# Helix and loop substitutions in a minibinder against an *Aureibaculum* permease

The target is a phosphate ABC transporter permease from *Aureibaculum*, and the sequence shown may be only one domain of it. The chosen site poses a mixed chemical problem. Its strands offer hydrophobic residues such as I124, F125, I137 and V152, which favor greasy partners that exclude water. Around them sit acidic residues (E101, D120, D138, E140) and basic ones (K88, K89, R91), which reward opposite charge and penalize like charge. The loops at G121–N123 and L153–H154 also expose backbone groups that can hydrogen-bond.

Target sequence: MINIYFTFLLTFAISYISHSQITEPEDSWSGTYRMEFLDKPEQNTSPEQWYTIKKIANENSEEIASRYTSDLERWAIIQVVDTTQHEKKLRRFLFSEDHNEYEQFNWTEQHIKGTMKCVDGGNIFICKTTPKTTVSIDNESFYSNSGIFAVVLHHGVFEFYKEPN

The starting minibinder met this surface with its second helix, the end of its third helix and an acidic C-terminal loop. F30 of the binder lay against target residues N123, F125 and L153, while R29 and R33 formed salt bridges with D138 and D120.

Starting design: MKSILELIEEAKEKSKNQSNTIKGSINIRFMERAISDLEDLLSSGNSSNEDRIDFRMKDLYRAVYGDDDDPLDDFDDDDDD

Backbone model:
């Protein structure tokens, strides 16, 4: 009688442990992305360029961003094909009354509505918006089909397509 | 100190002369952010900001004088003190 009861408890405990192994939280930035040129669509027929974004260790730093927010979450982006490529660190855009990086591009209302989220890497930043949306920067605009775009110093705007996972 | 102010002045001049294209608008915004960050650090008066000021000067220098940049290229080959 006791042996039967003990056996059933062990079986249920094992099953519970197995199920919990598959429930790791997924962050919205990490993944593998294919890059496309927005300004030069003919270059999109060249070898595909793939990038990986991965969550990395939180950074306690004296960076100017750390003075204005307690958000220490960081990601890294790296090109998949070239292992000699250096990682580039990404942080969320600042969004507070005193330091609002979305206002630099007049995206504050989109961010408040939850339709624009960005991470900054210094000379690059990457944003998510609604797919099939026209995005404005000053007097210029571009169309994002995927809703994921990058803005790169000296290089312009790129579209990212995230692989399913 | 003089080189900081000279670089800021050059960035402001380059911003005025950039063409009205999507690339030009982007470059202006990167320069304006770097200038704003430097002005904030300088106005704080905190002497412990010297390393942060030097780092931001390198960012601004890159925005003003950027060469054949790989979009993901990292300039961290610098052996700064």
């Amino acid at each position: 009688m006791i042996n039967i009861y003990f056996t059933f408890l062990l079986t249920f405990a094992i099953s519970y442990i197995s199920h919990s192994q598959i429930t790791e939280p997924e962050d919205s930035w990490s993944g593998t992305y294919r890059m496309e040129f927005l300004d030069k669509p003919e270059q999109n027929t060249s070898p595909e360029q793939w990038y990986t974004i991965k969550k990395i260790a939180n950074e306690n730093s004296e960076e100017i961003a750390s003075r204005y927010t307690s958000d220490l979450e960081r990601w890294a982006i790296i090109q998949v094909v070239d292992t000699t490529q250096h990682e580039k660190k990404l942080r969320r855009f600042l969004f507070s009354e005193d330091h609002n990086e979305y206002e630099q591009f007049n995206w504050t209302e989109q961010h408040i509505k939850g339709t624009m989220k960005c991470v900054d890497g210094g000379n690059i930043f990457i944003c998510k918006t609604t797919p099939k949306t026209t995005v404005s920067i000053d007097n210029e605009s571009f169309y994002s089909n995927s809703g994921i775009f990058a803005v790169v110093l000296h290089h312009g705007v790129f579209e990212f397509y995230k692989e399913p996972n | 100190m003089k080189s900081i102010l000279e670089l800021i002045e050059e960035a402001k001049e380059k911003s005025k002369n950039q063409s009205n294209t999507i690339k030009g608008s982007i470059n202006i915004r990167f320069m304006e952010r770097a200038i704003s960050d430097l002005e904030d650090l300088l106005s704080s008066g905190n002497s412990s900001n010297e390393d942060r000021i030097d780092f931001r000067m390198k960012d601004l220098y890159r925005a003003v004088y950027g060469d054949d940049d790989d979009p993901l290229d990292d300039f961290d080959d610098d052996d700064d003190d």

All structures and outcomes here are computed rather than measured, so real experiments might tell a different story. Each variant was compared with the running best, which at first was the starting design.

## S25→L

S25→L left the binder's predicted hold on the target tighter than that of the running best. Position 25 is on helix 2, where the serine had touched only D138 of the target. The leucine reached I137, D138 and E140. Nearby, the side chain of R29 gained a hydrogen bond to the backbone of Q104, and F30 gained contacts with I124 and V152. A likely reason is that leucine offered a larger nonpolar surface to I137. L25 was carried forward.

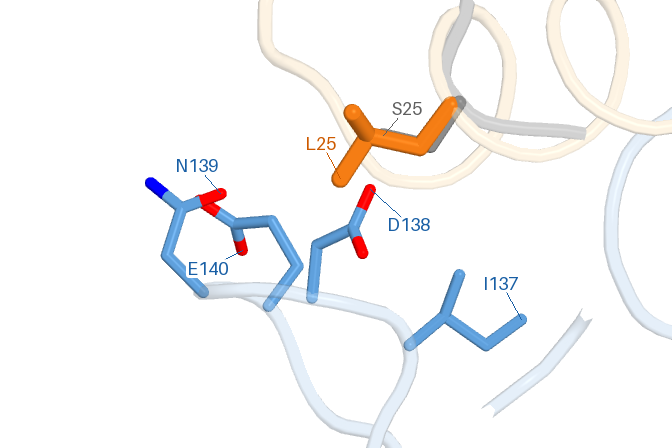
Close-up of S25→L with target residues I137, D138, N139 and E140; the old side chain is gray, the new one orange and the target's residues blue. Only one of the repeated predictions is pictured each time, with dashes for its possible hydrogen bonds; some don't hold up in repeat predictions, and the text doesn't count them.

## L25→K/S44→M/D77→N

Bearing the L25→K/S44→M/D77→N mutations, the binder was predicted to bind the target less strongly. K25 kept D138 and E140 but lost I137. S44, late in helix 2, and D77, in the C-terminal loop, had made only slight contacts, with R67 and with H86 and E87; their replacements made none that lasted. The binder also shifted on the target, and F30 lost V152. Lysine's charge should suit the two acids, so the lost nonpolar contact may have mattered more, though the three mutations cannot be separated. The running best kept L25.

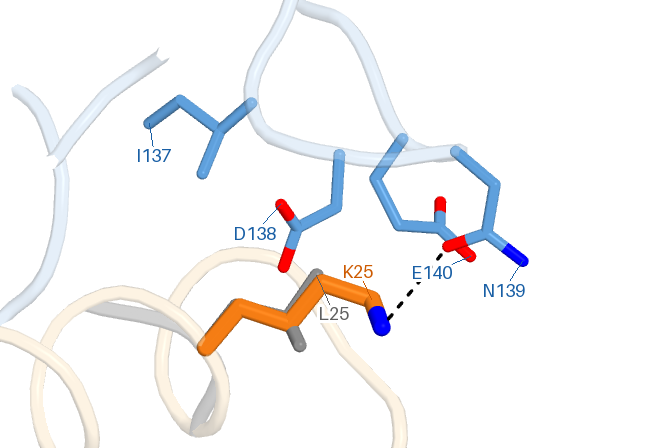
Close-up of L25→K with target residues I137, D138, N139 and E140.

## L25→Q/R56→M/R62→E

With L25→Q/R56→M/R62→E, binding was predicted to weaken. Q25 touched only D138, giving up I137 and E140. On helix 3, R56 had just grazed I64, and M56 lost even that. E62 kept the backbone hydrogen bond to H154 and added a bond to N123, while D68 lost its backbone bond to H155. Glutamine is polar and so a poorer match for I137, which may have contributed. None of these mutations was kept.

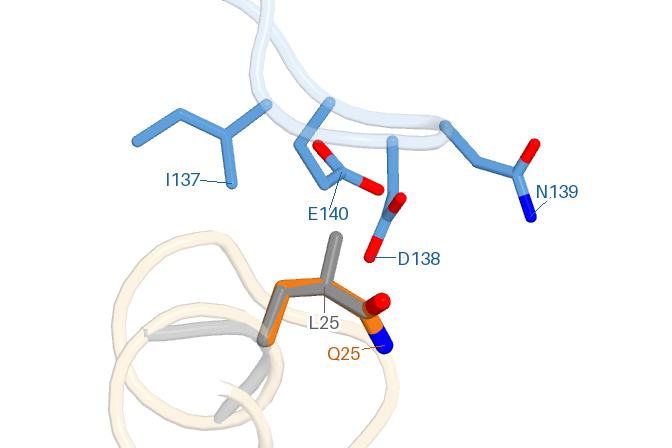
Close-up of L25→Q with target residues I137, D138, N139 and E140.

## N27→S/R56→E

In our computational screen, N27→S/R56→E was predicted to weaken binding. N27, on helix 2, had used its side chain to hydrogen-bond to the backbone of H154. S27 only skimmed L153 and H154, and E56 lost the faint contact that R56 had made with I64. F30 also lost I124 and V152. Serine's shorter side chain may have been unable to keep the bond to the loop, although R56→E could have played a part. The running best was unchanged.

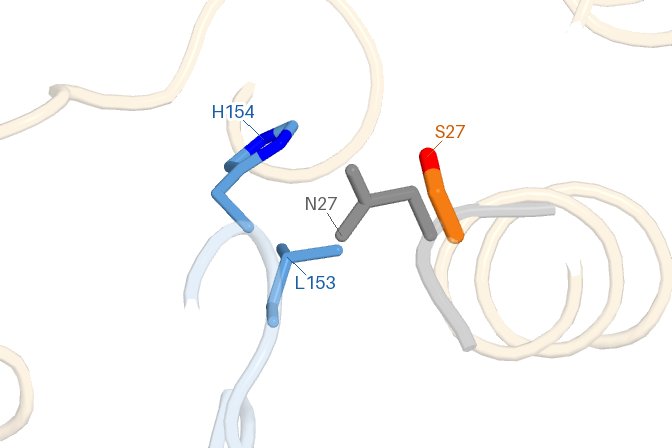
Close-up of N27→S with target residues L153 and H154.

## R29→K/D59→Q/D81→N

R29→K/D59→Q/D81→N left the binder's hold on the target tighter, by prediction, than that of the running best. K29, on helix 2, kept the salt bridge with D138, the contact with F105 and the side-chain bond to the backbone of Q104, and added a backbone bond to Q104. On helix 3, Q59 gained a side-chain bond to the backbone of G122. Residue 81 had no steady contact before or after. R33 gained contacts with E101 and Q104, while L25 lost I137. Lysine probably worked here because it preserved arginine's positive charge, but the gain belongs to the set. All three mutations were carried forward.

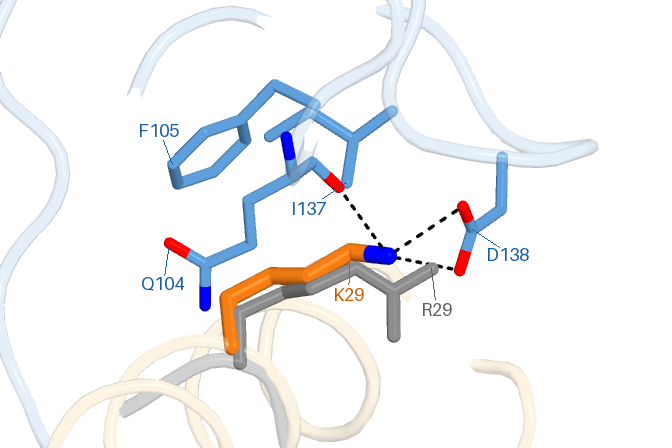
Close-up of R29→K with target residues Q104, F105, I137 and D138.

## K29→F/L72→A/D79→S

Bearing the K29→F/L72→A/D79→S mutations, the binder was predicted to bind the target less strongly. F29 still lay against Q104 and F105, but the salt bridge with D138 and both hydrogen bonds to Q104 were gone. In the loop, A72 lost L72's contact with Y51, and S79 lost a slight contact with K89. Phenylalanine carries no charge to pair with D138, a plausible part of the loss, as is the trimming of L72. The running best kept K29, L72 and D79.

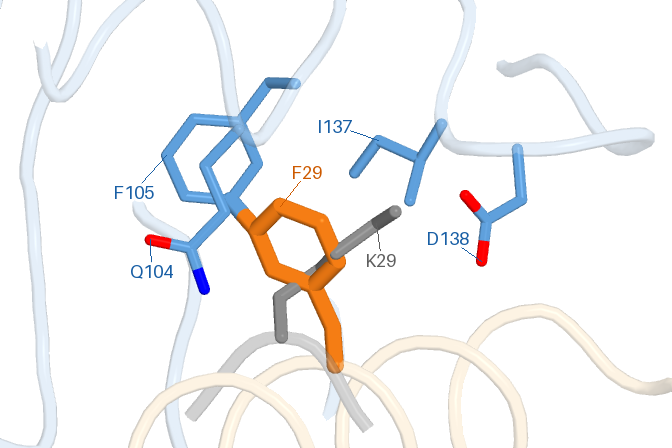
Close-up of K29→F with target residues Q104, F105, I137 and D138.

## D37→E/F75→L

With D37→E/F75→L, binding was predicted to hold about steady. E37, on helix 2, formed a new salt bridge with R91 but also sat near the like-charged E101 and D120. In the loop, L75 lost F75's contacts with I77, K88 and I124, along with its backbone bond to K88. The new salt bridge may have offset those losses, but the pairing hides each mutation's own effect. Neither was carried forward.

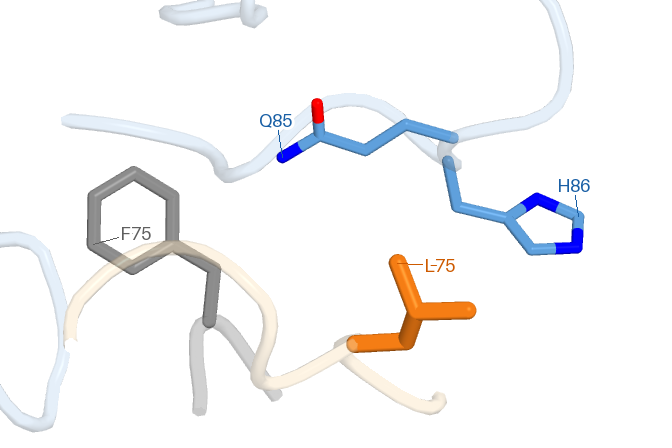
Close-up of F75→L with target residues Q85 and H86, the old binder laid onto the new pose.

## I26→L/F30→N/D67→N

In our computational screen, I26→L/F30→N/D67→N was predicted to weaken binding severely. I26 had rested on I137, V151 and G156, and F30 had covered N123, I124, F125, V151, V152 and L153. D67, in the loop, had only brushed H154. The model could not place this variant reliably, so its new contacts cannot be read. Putting polar asparagine where an aromatic ring met a largely nonpolar patch is a reasonable suspect, but not a proven one. The running best kept all three original residues.

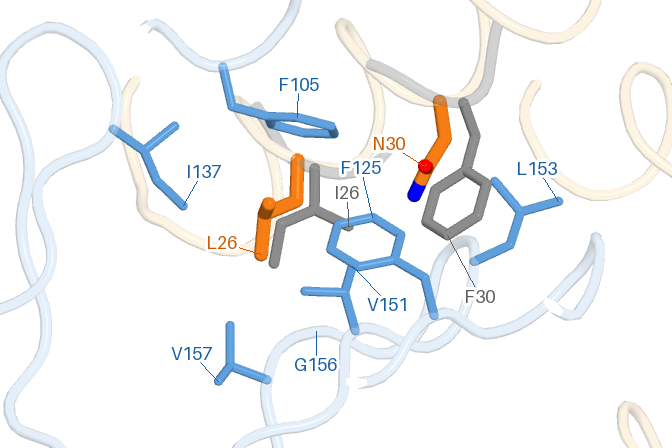
Close-up of F30→N and I26→L with target residues F105, F125, I137, V151, L153, G156 and V157.

## I26→Y/R33→H/P71→V

I26→Y/R33→H/P71→V left the binder's predicted hold on the target far looser than that of the running best. Y26 touched many residues, including F105, F125, I137 and F142. V71, in the loop, met M35, F37, V152 and F158. H33, however, kept only E101, where R33 had formed salt bridges with E101 and D120 and had also touched F93, Q104 and F125. Losing arginine's dependable positive charge may explain part of the drop. The result also shows that new contacts do not guarantee a better prediction. Nothing was carried forward.

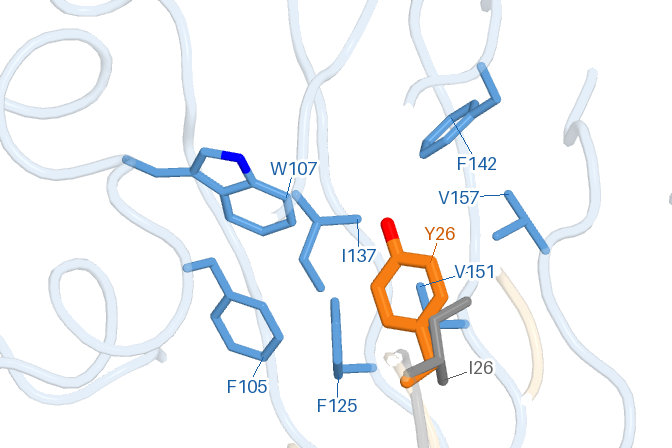
Close-up of I26→Y with target residues F105, W107, F125, I137, F142, V151 and V157.

## D74→N

Bearing the D74→N substitution, the binder was predicted to bind the target with about the same strength. D74, in the loop, had made a backbone hydrogen bond to N123, whereas N74 made only a slight contact there. The contacts alone would suggest a loss, and they do not explain why none was predicted. The running best kept D74.

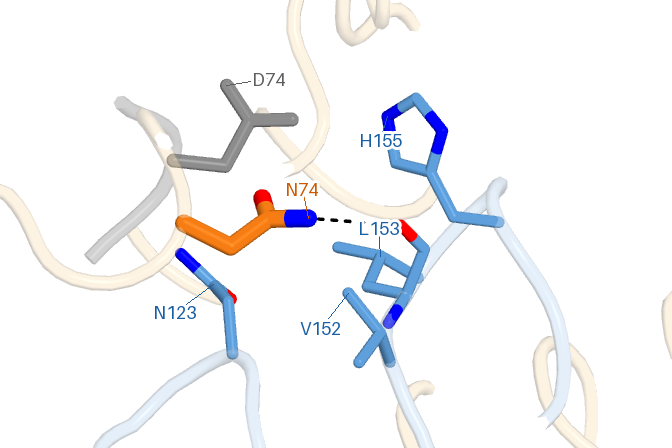
Close-up of D74→N with target residues N123, V152, L153 and H155.

## P71→I/D74→V/D78→G

With P71→I/D74→V/D78→G, binding was predicted to improve. I71 kept P71's contacts with H155 and F158 and added M35 and V152. V74 shared a backbone hydrogen bond with N123 and also touched I124 and V152. Residue 78 made no steady contact in either form. The two nonpolar side chains probably suited this hydrophobic patch, though their separate shares are unknown. All three mutations were carried forward.

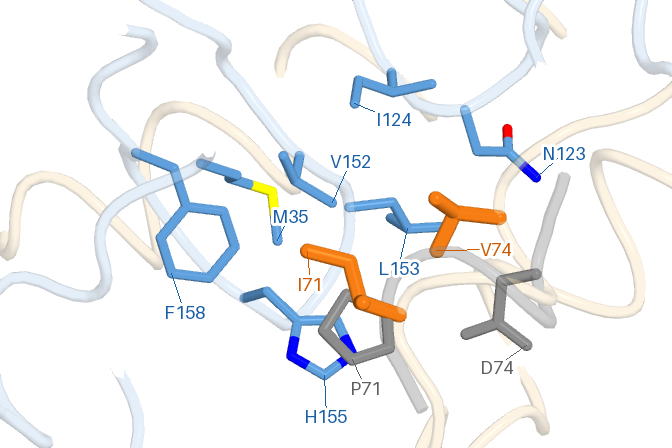
Close-up of P71→I and D74→V with target residues M35, N123, I124, V152, L153, H155 and F158.

## R52→I/A63→S/G78→D

In our computational screen, R52→I/A63→S/G78→D was predicted to weaken binding. On helix 3, I52 exchanged R52's contact with Y68 for one with A65. S63 kept L153 but lost the backbone bond to H154. Residue 78 again touched nothing steadily. Elsewhere, K29 lost I137 and G66 lost its backbone bond to H154. Fewer bonds to the H154 loop may have contributed, but no single mutation can be blamed. The running best was unchanged.

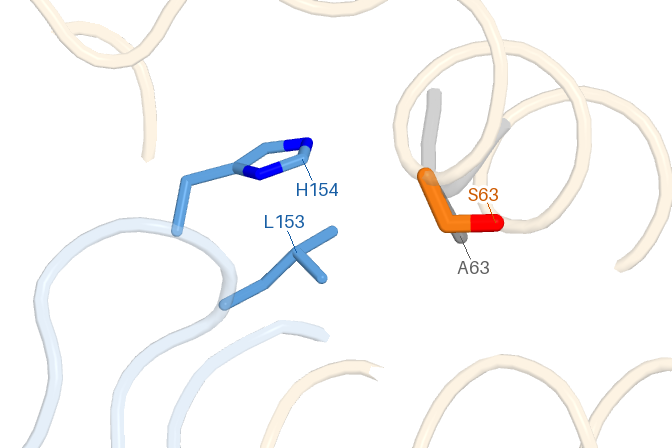
Close-up of A63→S with target residues L153 and H154.

## R52→M/Q59→N/G66→S

R52→M/Q59→N/G66→S left the binder's predicted hold on the target about as it was in the running best. M52 lost Y68, N59 lost slight contacts with G122 and N123, and S66 swapped a backbone bond to H154 for a faint touch. R62 and A63 lost contacts as well, while D76 gained one with G122. The contacts do not explain why so many losses cost so little. None of the mutations was kept.

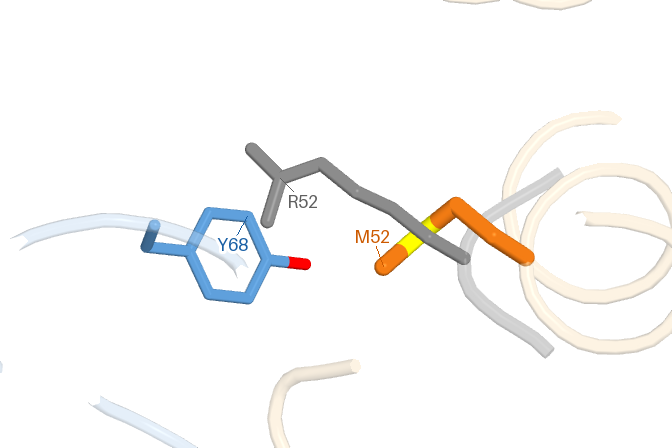
Close-up of R52→M with target residue Y68.

## A63→S/D76→N

Bearing the A63→S/D76→N mutations, the binder was predicted to bind the target more strongly. S63 kept both A63's contact with L153 and its backbone bond to H154. In the loop, N76 kept the backbone bond with G121, added one with K89 and lay against G121. I26 gained V152 and D79 gained I64. K29 lost I137 and G66 lost its bond to H154, as in the earlier variant carrying S63, so those losses alone did not decide the outcome. The extra backbone bonding at N76 may have helped. Both mutations were carried forward.

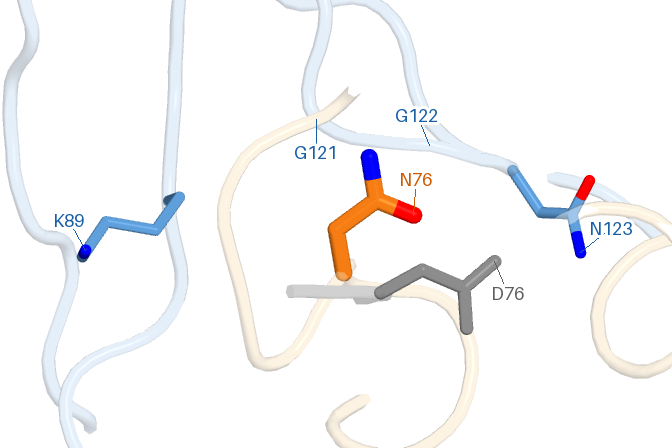
Close-up of D76→N with target residues K89, G121, G122 and N123.

## I22→M/N27→F/D67→P

With I22→M/N27→F/D67→P, binding was predicted to weaken. M22, on helix 2, gained I137 and V157 but lost F142. F27 touched L153 and H154 without N27's side-chain bond to the backbone of H154, and P67 lost a slight contact with H154. The binder shifted, and K23 lost H154 and G156. Phenylalanine's side chain cannot form the hydrogen bond that asparagine's did, which may have contributed. The running best stood.

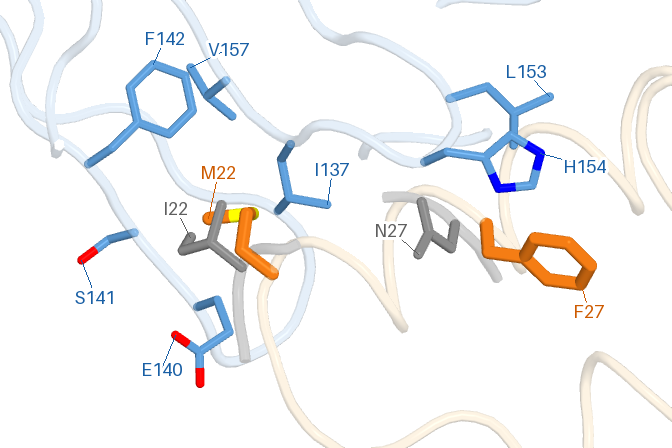
Close-up of I22→M and N27→F with target residues I137, E140, S141, F142, L153, H154 and V157.

## The overall best design

The best design was the variant that introduced S63 and N76, built on L25, K29, Q59, I71, V74, G78 and N81. It was predicted to bind far more strongly than the starting design, with a confidently modelled interface.

Final design: MKSILELIEEAKEKSKNQSNTIKGLINIKFMERAISDLEDLLSSGNSSNEDRIDFRMKQLYRSVYGDDDDILDVFNDGDDN

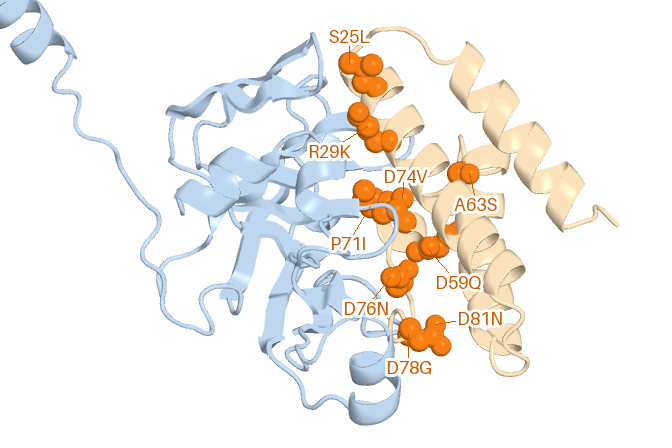
The whole final complex, with the target pale blue, the binder pale orange and the side chains that differ from the start shown as orange spheres.

## What this target wants from a binder

The predictions favored a nonpolar side chain at position 25. Leucine beat serine there on its own, and the sets that introduced lysine or glutamine weakened binding. I26 and F30 covered the target's hydrophobic strands, and the sets that altered them fared very badly, so keeping both is the cautious choice.

Positive charge suited positions 29 and 33, which face D138 and the E101/D120 pair. Lysine served at 29 within an improving set, while phenylalanine at 29 and histidine at 33 appeared in weaker ones. At 27, asparagine's bond to the H154 backbone seemed worth keeping, since the sets with serine or phenylalanine both lost ground.

In the loop, isoleucine at 71 and valine at 74 arrived together in an improvement. Asparagine at 74 changed little, so removing the aspartate's charge was not enough by itself. N76 added backbone bonding near K89 and G121, but it came with S63, which had also appeared in a weaker set.

The predictions advise against placing polar groups over the hydrophobic strands, removing positive charge beside the target's acids, or judging a mutation by its number of contacts alone. Evidence at 52, 59 and 75 is too entangled to support a firm rule.